# Antibody Fv variants against a RelE/ParE family toxin

The target is a type II toxin-antitoxin system RelE/ParE family toxin from Gammaproteobacteria.

Target sequence: MYEVKFSKKASKAYKKLPGDVRIRIDQKLNYLRNSPRGPDTKKLAGMQNAYRTRVGTYRIVYEIEDEKLIVWIVDVGHRSSIYQ

Starting Fv, numbered sequentially along each chain: VH: QVQLVQSGAEVKKPGASVKVSCKASGYTFDQVEMHWVRQAPGQGLEWMGYIDAEDGETKYNEKFKGKATMTSDTSASTAYMELSSLRSDDTAVYYCARQLLFLRKFDYWGQGTTVTVSS VL: DIVMTQSPSTLSASVGDRVTITCKASQSVSNYLAWYQQKPGKAPKLLISDASTLQSGVPSRFSGSGSGTEFTLTISSLQPDDFATYFCQQGYSTPYTFGQGTKLEIK

In silico complex, binder last:
Amino acid sequence: MYEVKFSKKASKAYKKLPGDVRIRIDQKLNYLRNSPRGPDTKKLAGMQNAYRTRVGTYRIVYEIEDEKLIVWIVDVGHRSSIYQ
Amino acid sequence: QVQLVQSGAEVKKPGASVKVSCKASGYTFDQVEMHWVRQAPGQGLEWMGYIDAEDGETKYNEKFKGKATMTSDTSASTAYMELSSLRSDDTAVYYCARQLLFLRKFDYWGQGTTVTVSS
Amino acid sequence: DIVMTQSPSTLSASVGDRVTITCKASQSVSNYLAWYQQKPGKAPKLLISDASTLQSGVPSRFSGSGSGTEFTLTISSLQPDDFATYFCQQGYSTPYTFGQGTKLEIK
């Protein structure tokens, strides 16, 4: 099972999410602890270990550190504001 | 071996204040919320609020606004809760409890601090 | 505030019995439901999270089920160590709220 950790940027963005969105984001974050490469996961172009998953119109950008079993959340936000 | 160790029992007179501490060990103190839960004698559990260990942001149960003040010292891995203007109905055991930022559950609890308010 | 109502308030049972404790929420809490065990003079201990996920180190005789508004905690074969008070807690929205507790006593 992977541990989920946040970058400072991602932590700030996460805490500003609307409450109804955050409820669904939290479910996806808990899912990533068990299945960081599951359905709806896309590997980001030009990046070896970075991924994107979606929750409705929102996106979670993360990196996987398999050796330490860590999923690093690097950004979270509306799809219009997330850099791909 | 996550461990939360709280300060010892307190006996106070009405009108006084008390500050309860909760020292964390066995994990990185950031990216957690430290929650406070009270239990009056013979009663159930009541959520009081939390402090975010990373940025110091607080959220209080409306019932305890003006009664409780939550602070933290990240360098000491310690959360605090101060209760002001104590009344006899503030007599309870006060627990700190850890929540990982997104998990919405209390996986580790302090041992509790008994606060007794008597005249 | 979301009201959590447990039943029964007190349950008498014998070692080896199967027991079921229920928890009802006044509105949907999705699967954000946890179960805690508390012994006299001790802090609560997390047993079940996310309605059905057994916490590490908790015996497999404990199980949880449900979603939305109705949840159950089941102990399949009661052991002497299981006599305690049990609380459910919703983590869906603040203020987080607990059920009033179910005291499980030796018959």

All structures and binding changes described here are computational predictions, and none is confirmed by measurement.

## Round 1: VL D50->S

With VL D50->S in CDR-L2, the modelled interface deteriorates relative to the starting design, which serves as the first reference. The aspartate forms a hydrogen bond with target N30. The shorter, neutral serine may be unable to keep that bond, but the variant cannot be placed reliably on the target.

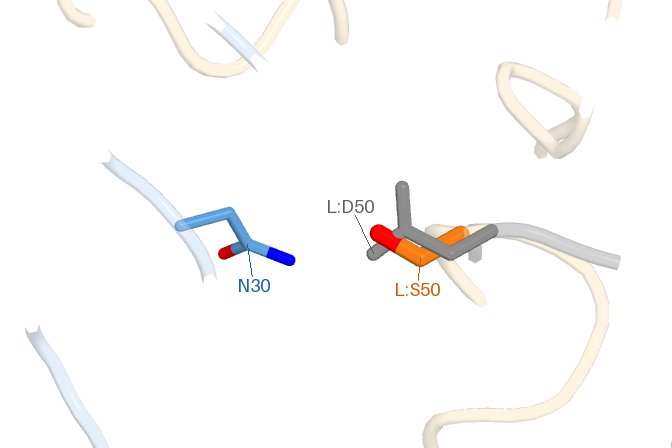
VL D50->S beside target N30, with the old side chain in gray, the new one in orange and the target in blue. Dashes in these pictures mark polar contacts in a single prediction; the text counts only contacts that most of the models share.

## Round 2: VH K105->Q

The CDR-H3 substitution VH K105->Q makes the modelled interface deteriorate. The lysine lies close to target R33, so a neutral residue might be expected to relieve repulsion. Instead, the pose becomes uncertain, and the contacts do not explain why lysine is preferred.

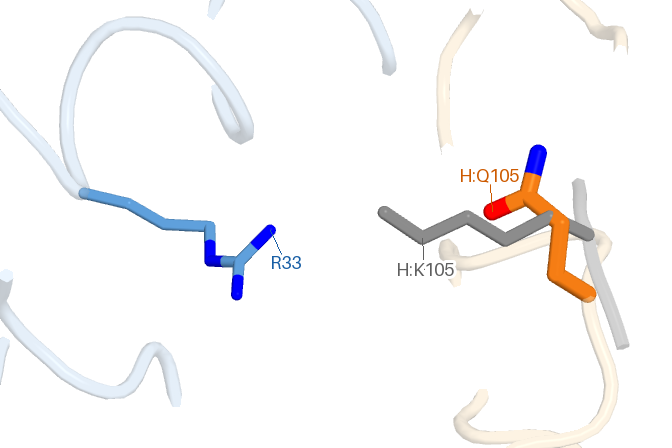
VH K105->Q beside target R33.

## Round 3: VH F102->P/R104->H

When VH F102->P/R104->H is introduced into CDR-H3, the modelled interface deteriorates sharply. In the reference, VH F102 rests against target V4, F6, Y14, D26, L29, N30 and R33. VH R104 contacts target I23 and forms a salt bridge with D26, despite the nearby positive charge of target R22.

The variant has no dependable pose. Proline removes the aromatic ring and constrains the backbone, while histidine is shorter than arginine and mostly uncharged. Either substitution could account for the loss.

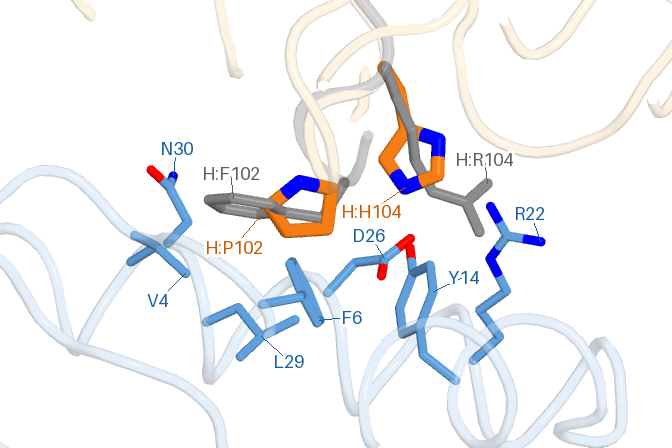
VH F102->P/R104->H laid onto the reference pose, with target V4, F6, Y14, R22, D26, L29 and N30.

## Round 4: VL S30->R

The modelled interface deteriorates with VL S30->R in CDR-L1. Serine makes a hydrogen bond to Q27 on a target helix, whereas the arginine variant has no clear placement. A long, positive side chain may fit poorly beside this arginine-rich helix. The starting design remains the reference.

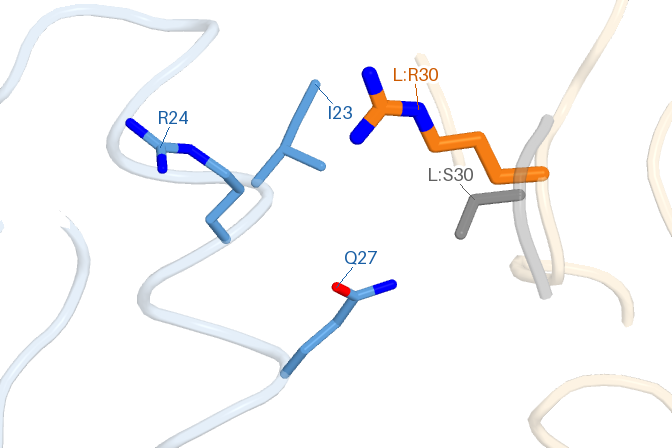
VL S30->R with target I23, R24 and Q27.

## Round 5: VH D52->E/L101->R

With VH D52->E/L101->R, the modelled interface improves, and both substitutions enter the reference. In CDR-H2, glutamate keeps the salt bridge that aspartate makes with target K15. In CDR-H3, leucine lies against target F6, Y14 and K15, and its backbone bonds to Y14. Arginine retains the packing with F6 and Y14 and hydrogen-bonds to target S11 instead, although it brings a like charge near K15.

Arginine plausibly suits this site by pairing a long stem for the aromatic rings with a polar tip for the serine. This round alone cannot apportion the gain between the two substitutions.

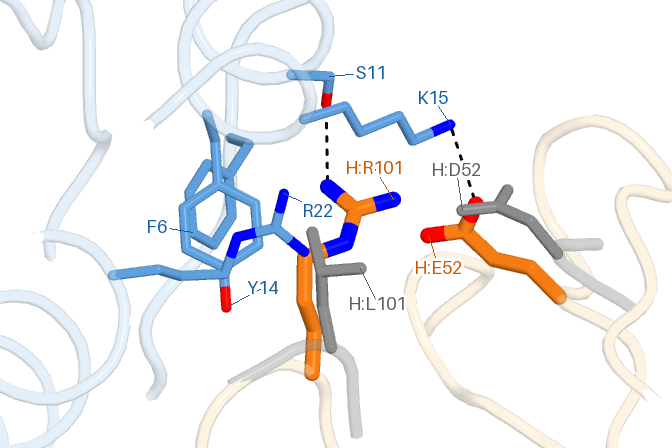
VH D52->E/L101->R with target F6, S11, Y14, K15 and R22.

## Round 6: VL Y32->T

VL Y32->T in CDR-L1 leaves the modelled interface about level, and the reference keeps tyrosine. That residue covers target I23 and hydrogen-bonds to its backbone, whereas threonine only grazes I23. The bond between VL D50 and target N30 also disappears. The contacts do not show why these losses cost so little.

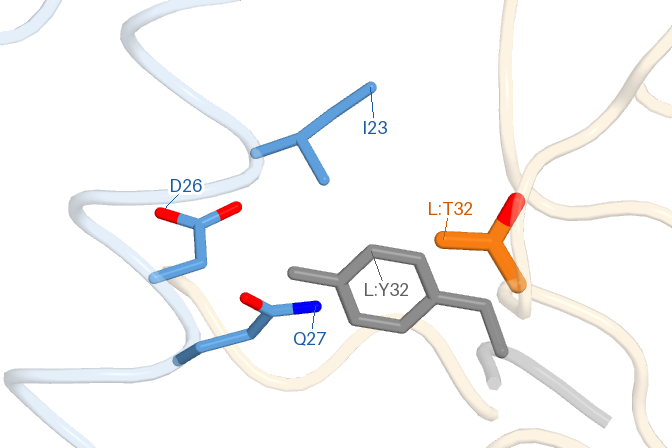
VL Y32->T with target I23, D26 and Q27.

## Round 7: VH R101->W

After VH R101->W, the modelled interface deteriorates severely. Arginine lies against target F6 and Y14 while bonding to S11, but the tryptophan variant yields no reliable pose. Although an indole might seem a good partner for aromatic residues, it is probably too broad and rigid for this space.

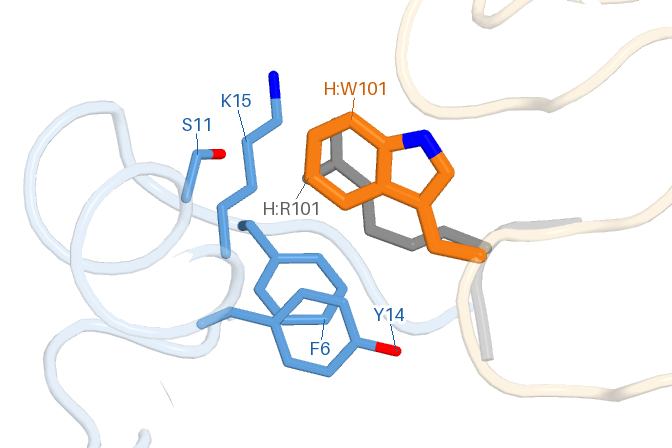
VH R101->W with target F6, S11, Y14 and K15.

## Round 8: VL S30->H

VL S30->H causes the modelled interface to deteriorate. Serine only brushes target Q27 in the current reference, and histidine makes no lasting target contact. Elsewhere, VH Q31 loses its packing against target F6, and VH R101 no longer sits near target K15. These distant changes suggest that a larger residue at VL 30 shifts how the Fv is seated.

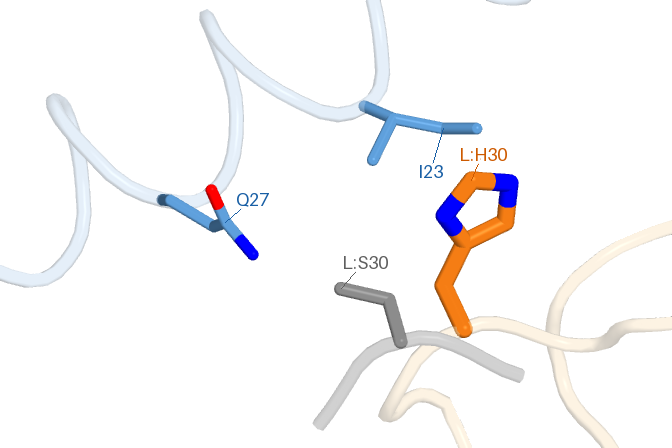
VL S30->H with target I23 and Q27.

## Round 9: VH Q31->N

The modelled interface deteriorates with VH Q31->N in CDR-H1. Glutamine lies against F6 on a target strand and hydrogen-bonds to its backbone. Asparagine makes only glancing contact with target V4, K5 and F6. Both side chains end in an amide, so the loss probably reflects the shorter reach of asparagine.

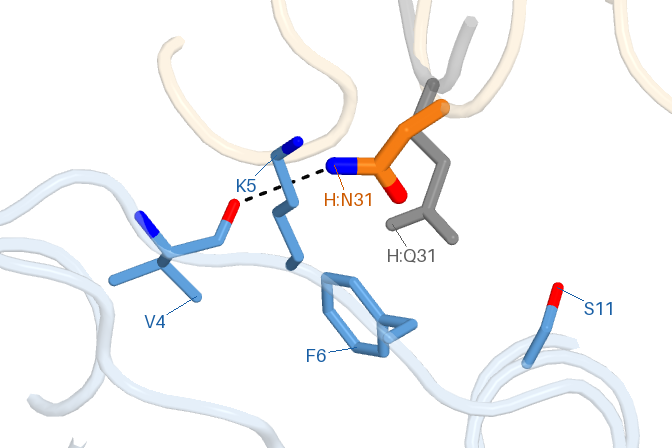
VH Q31->N with target V4, K5, F6 and S11.

## Round 10: VH R101->Y

VH R101->Y brings a large deterioration of the modelled interface. The arginine contacts with target F6, S11 and Y14 give way to an uncertain pose. Tyrosine can donate a hydrogen bond, but its stiff ring presumably cannot follow the path of the flexible arginine side chain.

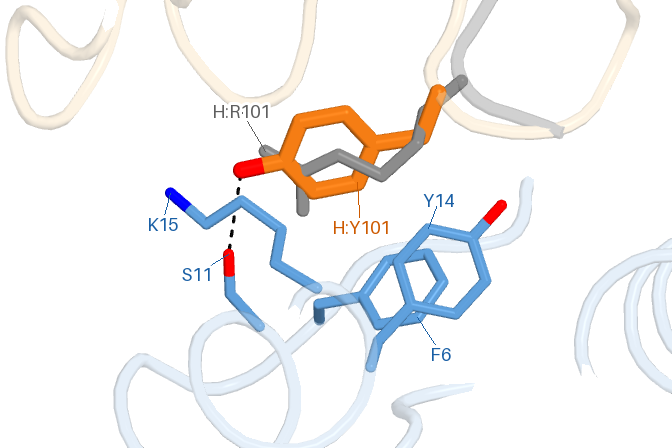
VH R101->Y with target F6, S11, Y14 and K15.

## Round 11: VH L100->K

With VH L100->K in CDR-H3, the modelled interface improves, and the variant becomes the reference. Leucine has no consistent contact with the target, while lysine forms a salt bridge with E3 on the target strand. The gain probably comes from adding a complementary charge at a position with no target contact to lose.

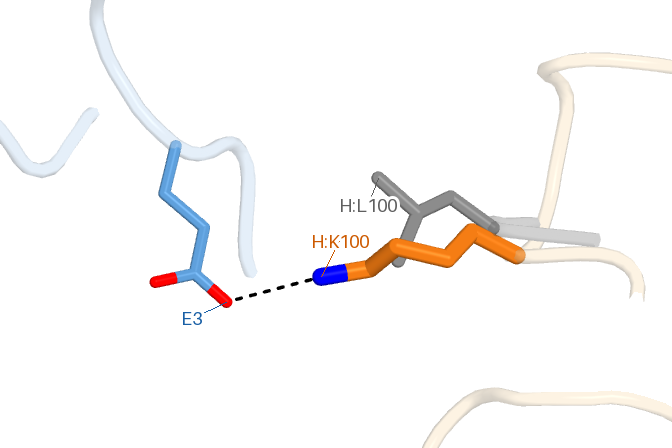
VH L100->K beside target E3.

## Round 12: VL Y32->T

VL Y32->T, now combined with VH K100, leaves the modelled interface essentially as favorable as before and is not carried forward. Tyrosine contacts target I23 and Q27 and bonds to the I23 backbone, whereas threonine keeps only the packing against I23. Target Q27 loses its hydrogen bond with VL S30 but gains one with VL N31, so the loop may compensate by exchanging partners.

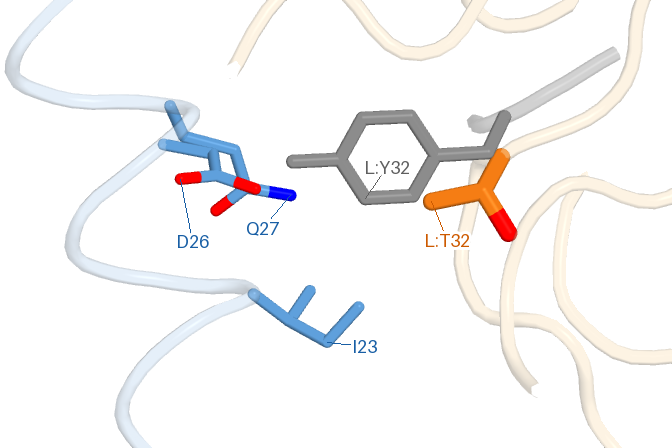
VL Y32->T with target I23, D26 and Q27.

## Round 13: VL Y92->W

Following VL Y92->W in CDR-L3, the modelled interface deteriorates. Both aromatic side chains rest against target I23, so the larger ring gains no new partner. The contacts alone do not account for the decline.

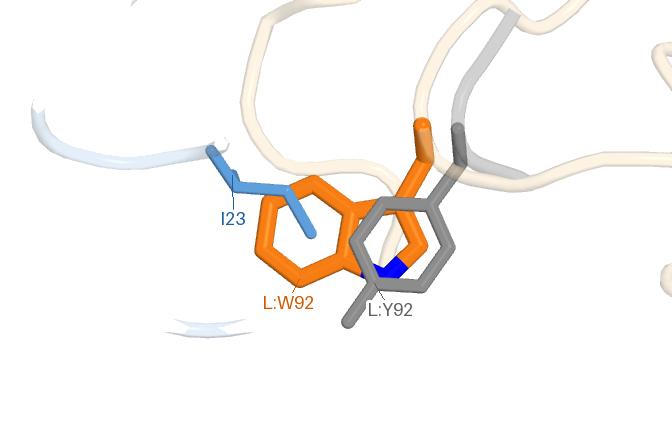
VL Y92->W beside target I23.

## Round 14: VH K105->R

VH K105->R improves the modelled interface and joins the reference. Arginine, like lysine, sits near the positive charge of target R33, and no new contact explains the gain. Together with the glutamine result in round 2, this suggests that a long, basic residue helps indirectly, perhaps by supporting the shape of CDR-H3.

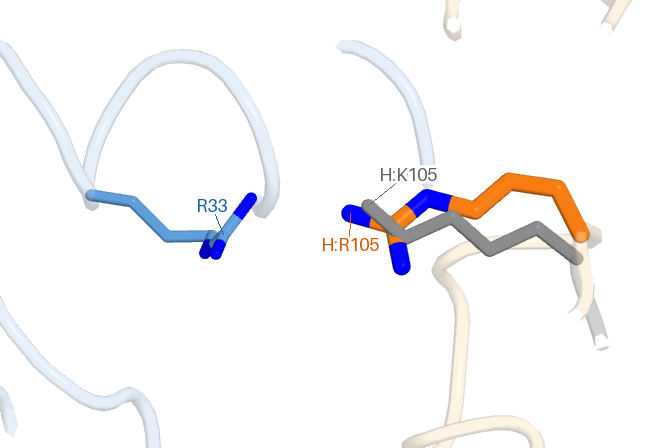
VH K105->R beside target R33.

## Round 15: VH Q31->A/VL Y92->R

With VH Q31->A/VL Y92->R, the modelled interface deteriorates greatly. Alanine loses both the packing and the backbone hydrogen bond that glutamine makes with target F6. Arginine at VL 92 still contacts target I23, as tyrosine does. The visible loss is at VH 31, in line with round 9, but the added charge in VL may also contribute.

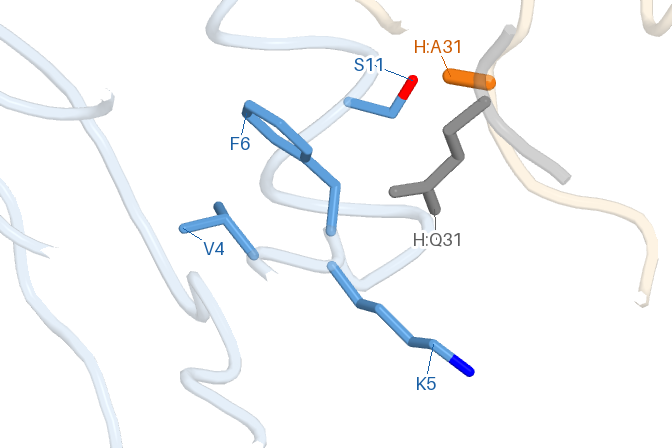
VH Q31->A with target V4, K5, F6 and S11.

## Round 16: VH R101->L

VH R101->L restores the starting residue, and the modelled interface deteriorates steeply. Leucine keeps the packing against target F6 and Y14 and removes the like charge near K15, but it lacks the hydrogen bond to target S11. The polar tip of arginine therefore appears to be worth more than any repulsion it causes. This single reversal points to arginine as the source of the gain in round 5.

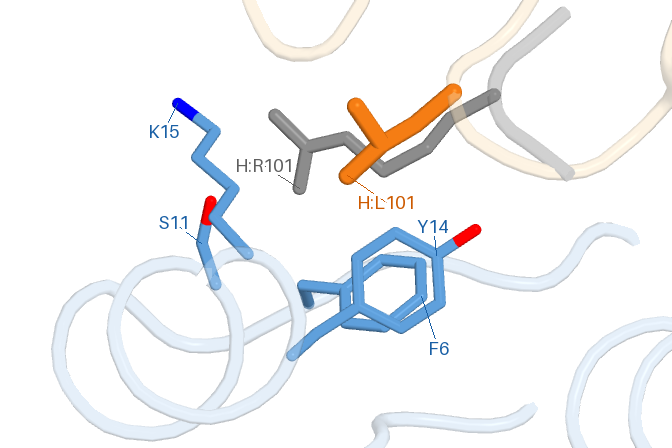
VH R101->L with target F6, S11, Y14 and K15.

## Round 17: VH E52->D

VH E52->D also restores a starting residue, and the modelled interface improves, making this variant the reference. Both acids form a salt bridge with target K15, so the contacts do not distinguish them. The shorter aspartate may hold its charge in place with less flexibility. Glutamate thus seems to have been carried along in round 5 by the substitution paired with it.

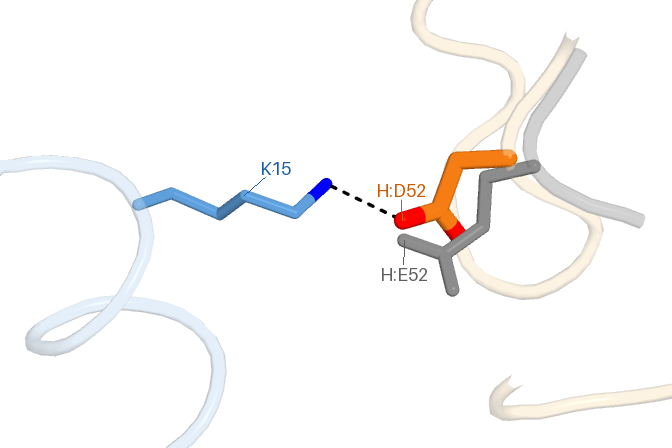
VH E52->D beside target K15.

## Round 18: VH R101->S

The modelled interface deteriorates strongly with VH R101->S, and the reference stands. Serine scarcely reaches target F6 and Y14 and lacks the bond that arginine makes to S11. Other contacts vanish too: the salt bridge from VH E57 to target K15, and the packing of VH L103 against target N30 and of VL Y32 against target I23. A small residue here appears to loosen the fit of both chains.

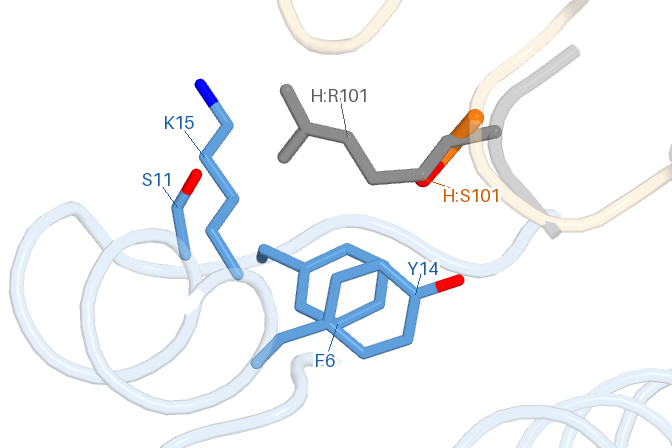
VH R101->S with target F6, S11, Y14 and K15.

## Final design

The best design of the series is the reference from round 17: VH: QVQLVQSGAEVKKPGASVKVSCKASGYTFDQVEMHWVRQAPGQGLEWMGYIDAEDGETKYNEKFKGKATMTSDTSASTAYMELSSLRSDDTAVYYCARQKRFLRRFDYWGQGTTVTVSS VL: DIVMTQSPSTLSASVGDRVTITCKASQSVSNYLAWYQQKPGKAPKLLISDASTLQSGVPSRFSGSGSGTEFTLTISSLQPDDFATYFCQQGYSTPYTFGQGTKLEIK

It differs from the start by VH L100->K/L101->R/K105->R, all in CDR-H3. Its modelled interface is greatly improved over the starting one and is predicted with confidence.

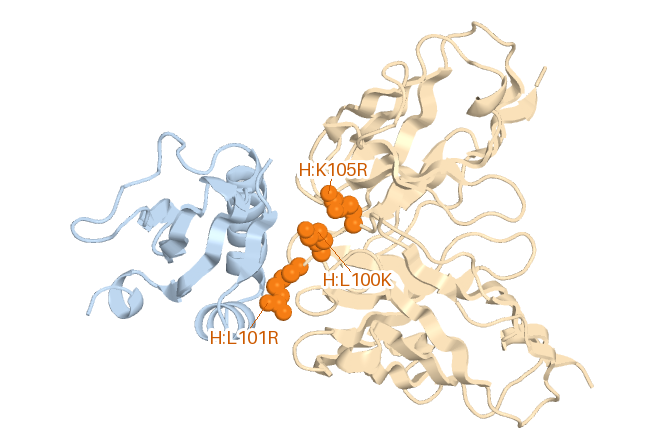
The final complex, with the target in pale blue, the Fv in pale orange and the side chains that differ from the start as orange spheres.

## What the predictions favor

The predictions favor a CDR-H3 with basic residues flanking a hydrophobic center. VH K100 pairs with target E3, and VH R101 spans target F6 and Y14 to reach S11. VH F102 and L103 supply packing around target N30 and R33, and VH R104 pairs with target D26, although their individual contributions are not isolated. At VH 105, arginine is preferred to lysine, and lysine to glutamine, despite the nearby target R33.

Around this loop, the models favor glutamine at VH 31, long enough to reach the target F6 backbone. The acidic VH D52, D55 and E57 engage target K15, with aspartate preferred at VH 52. In VL, the preferred residues are a small polar S30 near target Q27, an acidic D50 for target N30 and Y92 against target I23, while VL 32 accepts either tyrosine or threonine.

The predictions weigh most clearly against aromatic, purely aliphatic or small replacements for VH R101. They also disfavor replacing VH F102 and R104 together with proline and histidine, shortening VH 31, enlarging VL 30 or VL 92, and placing serine at VL 50.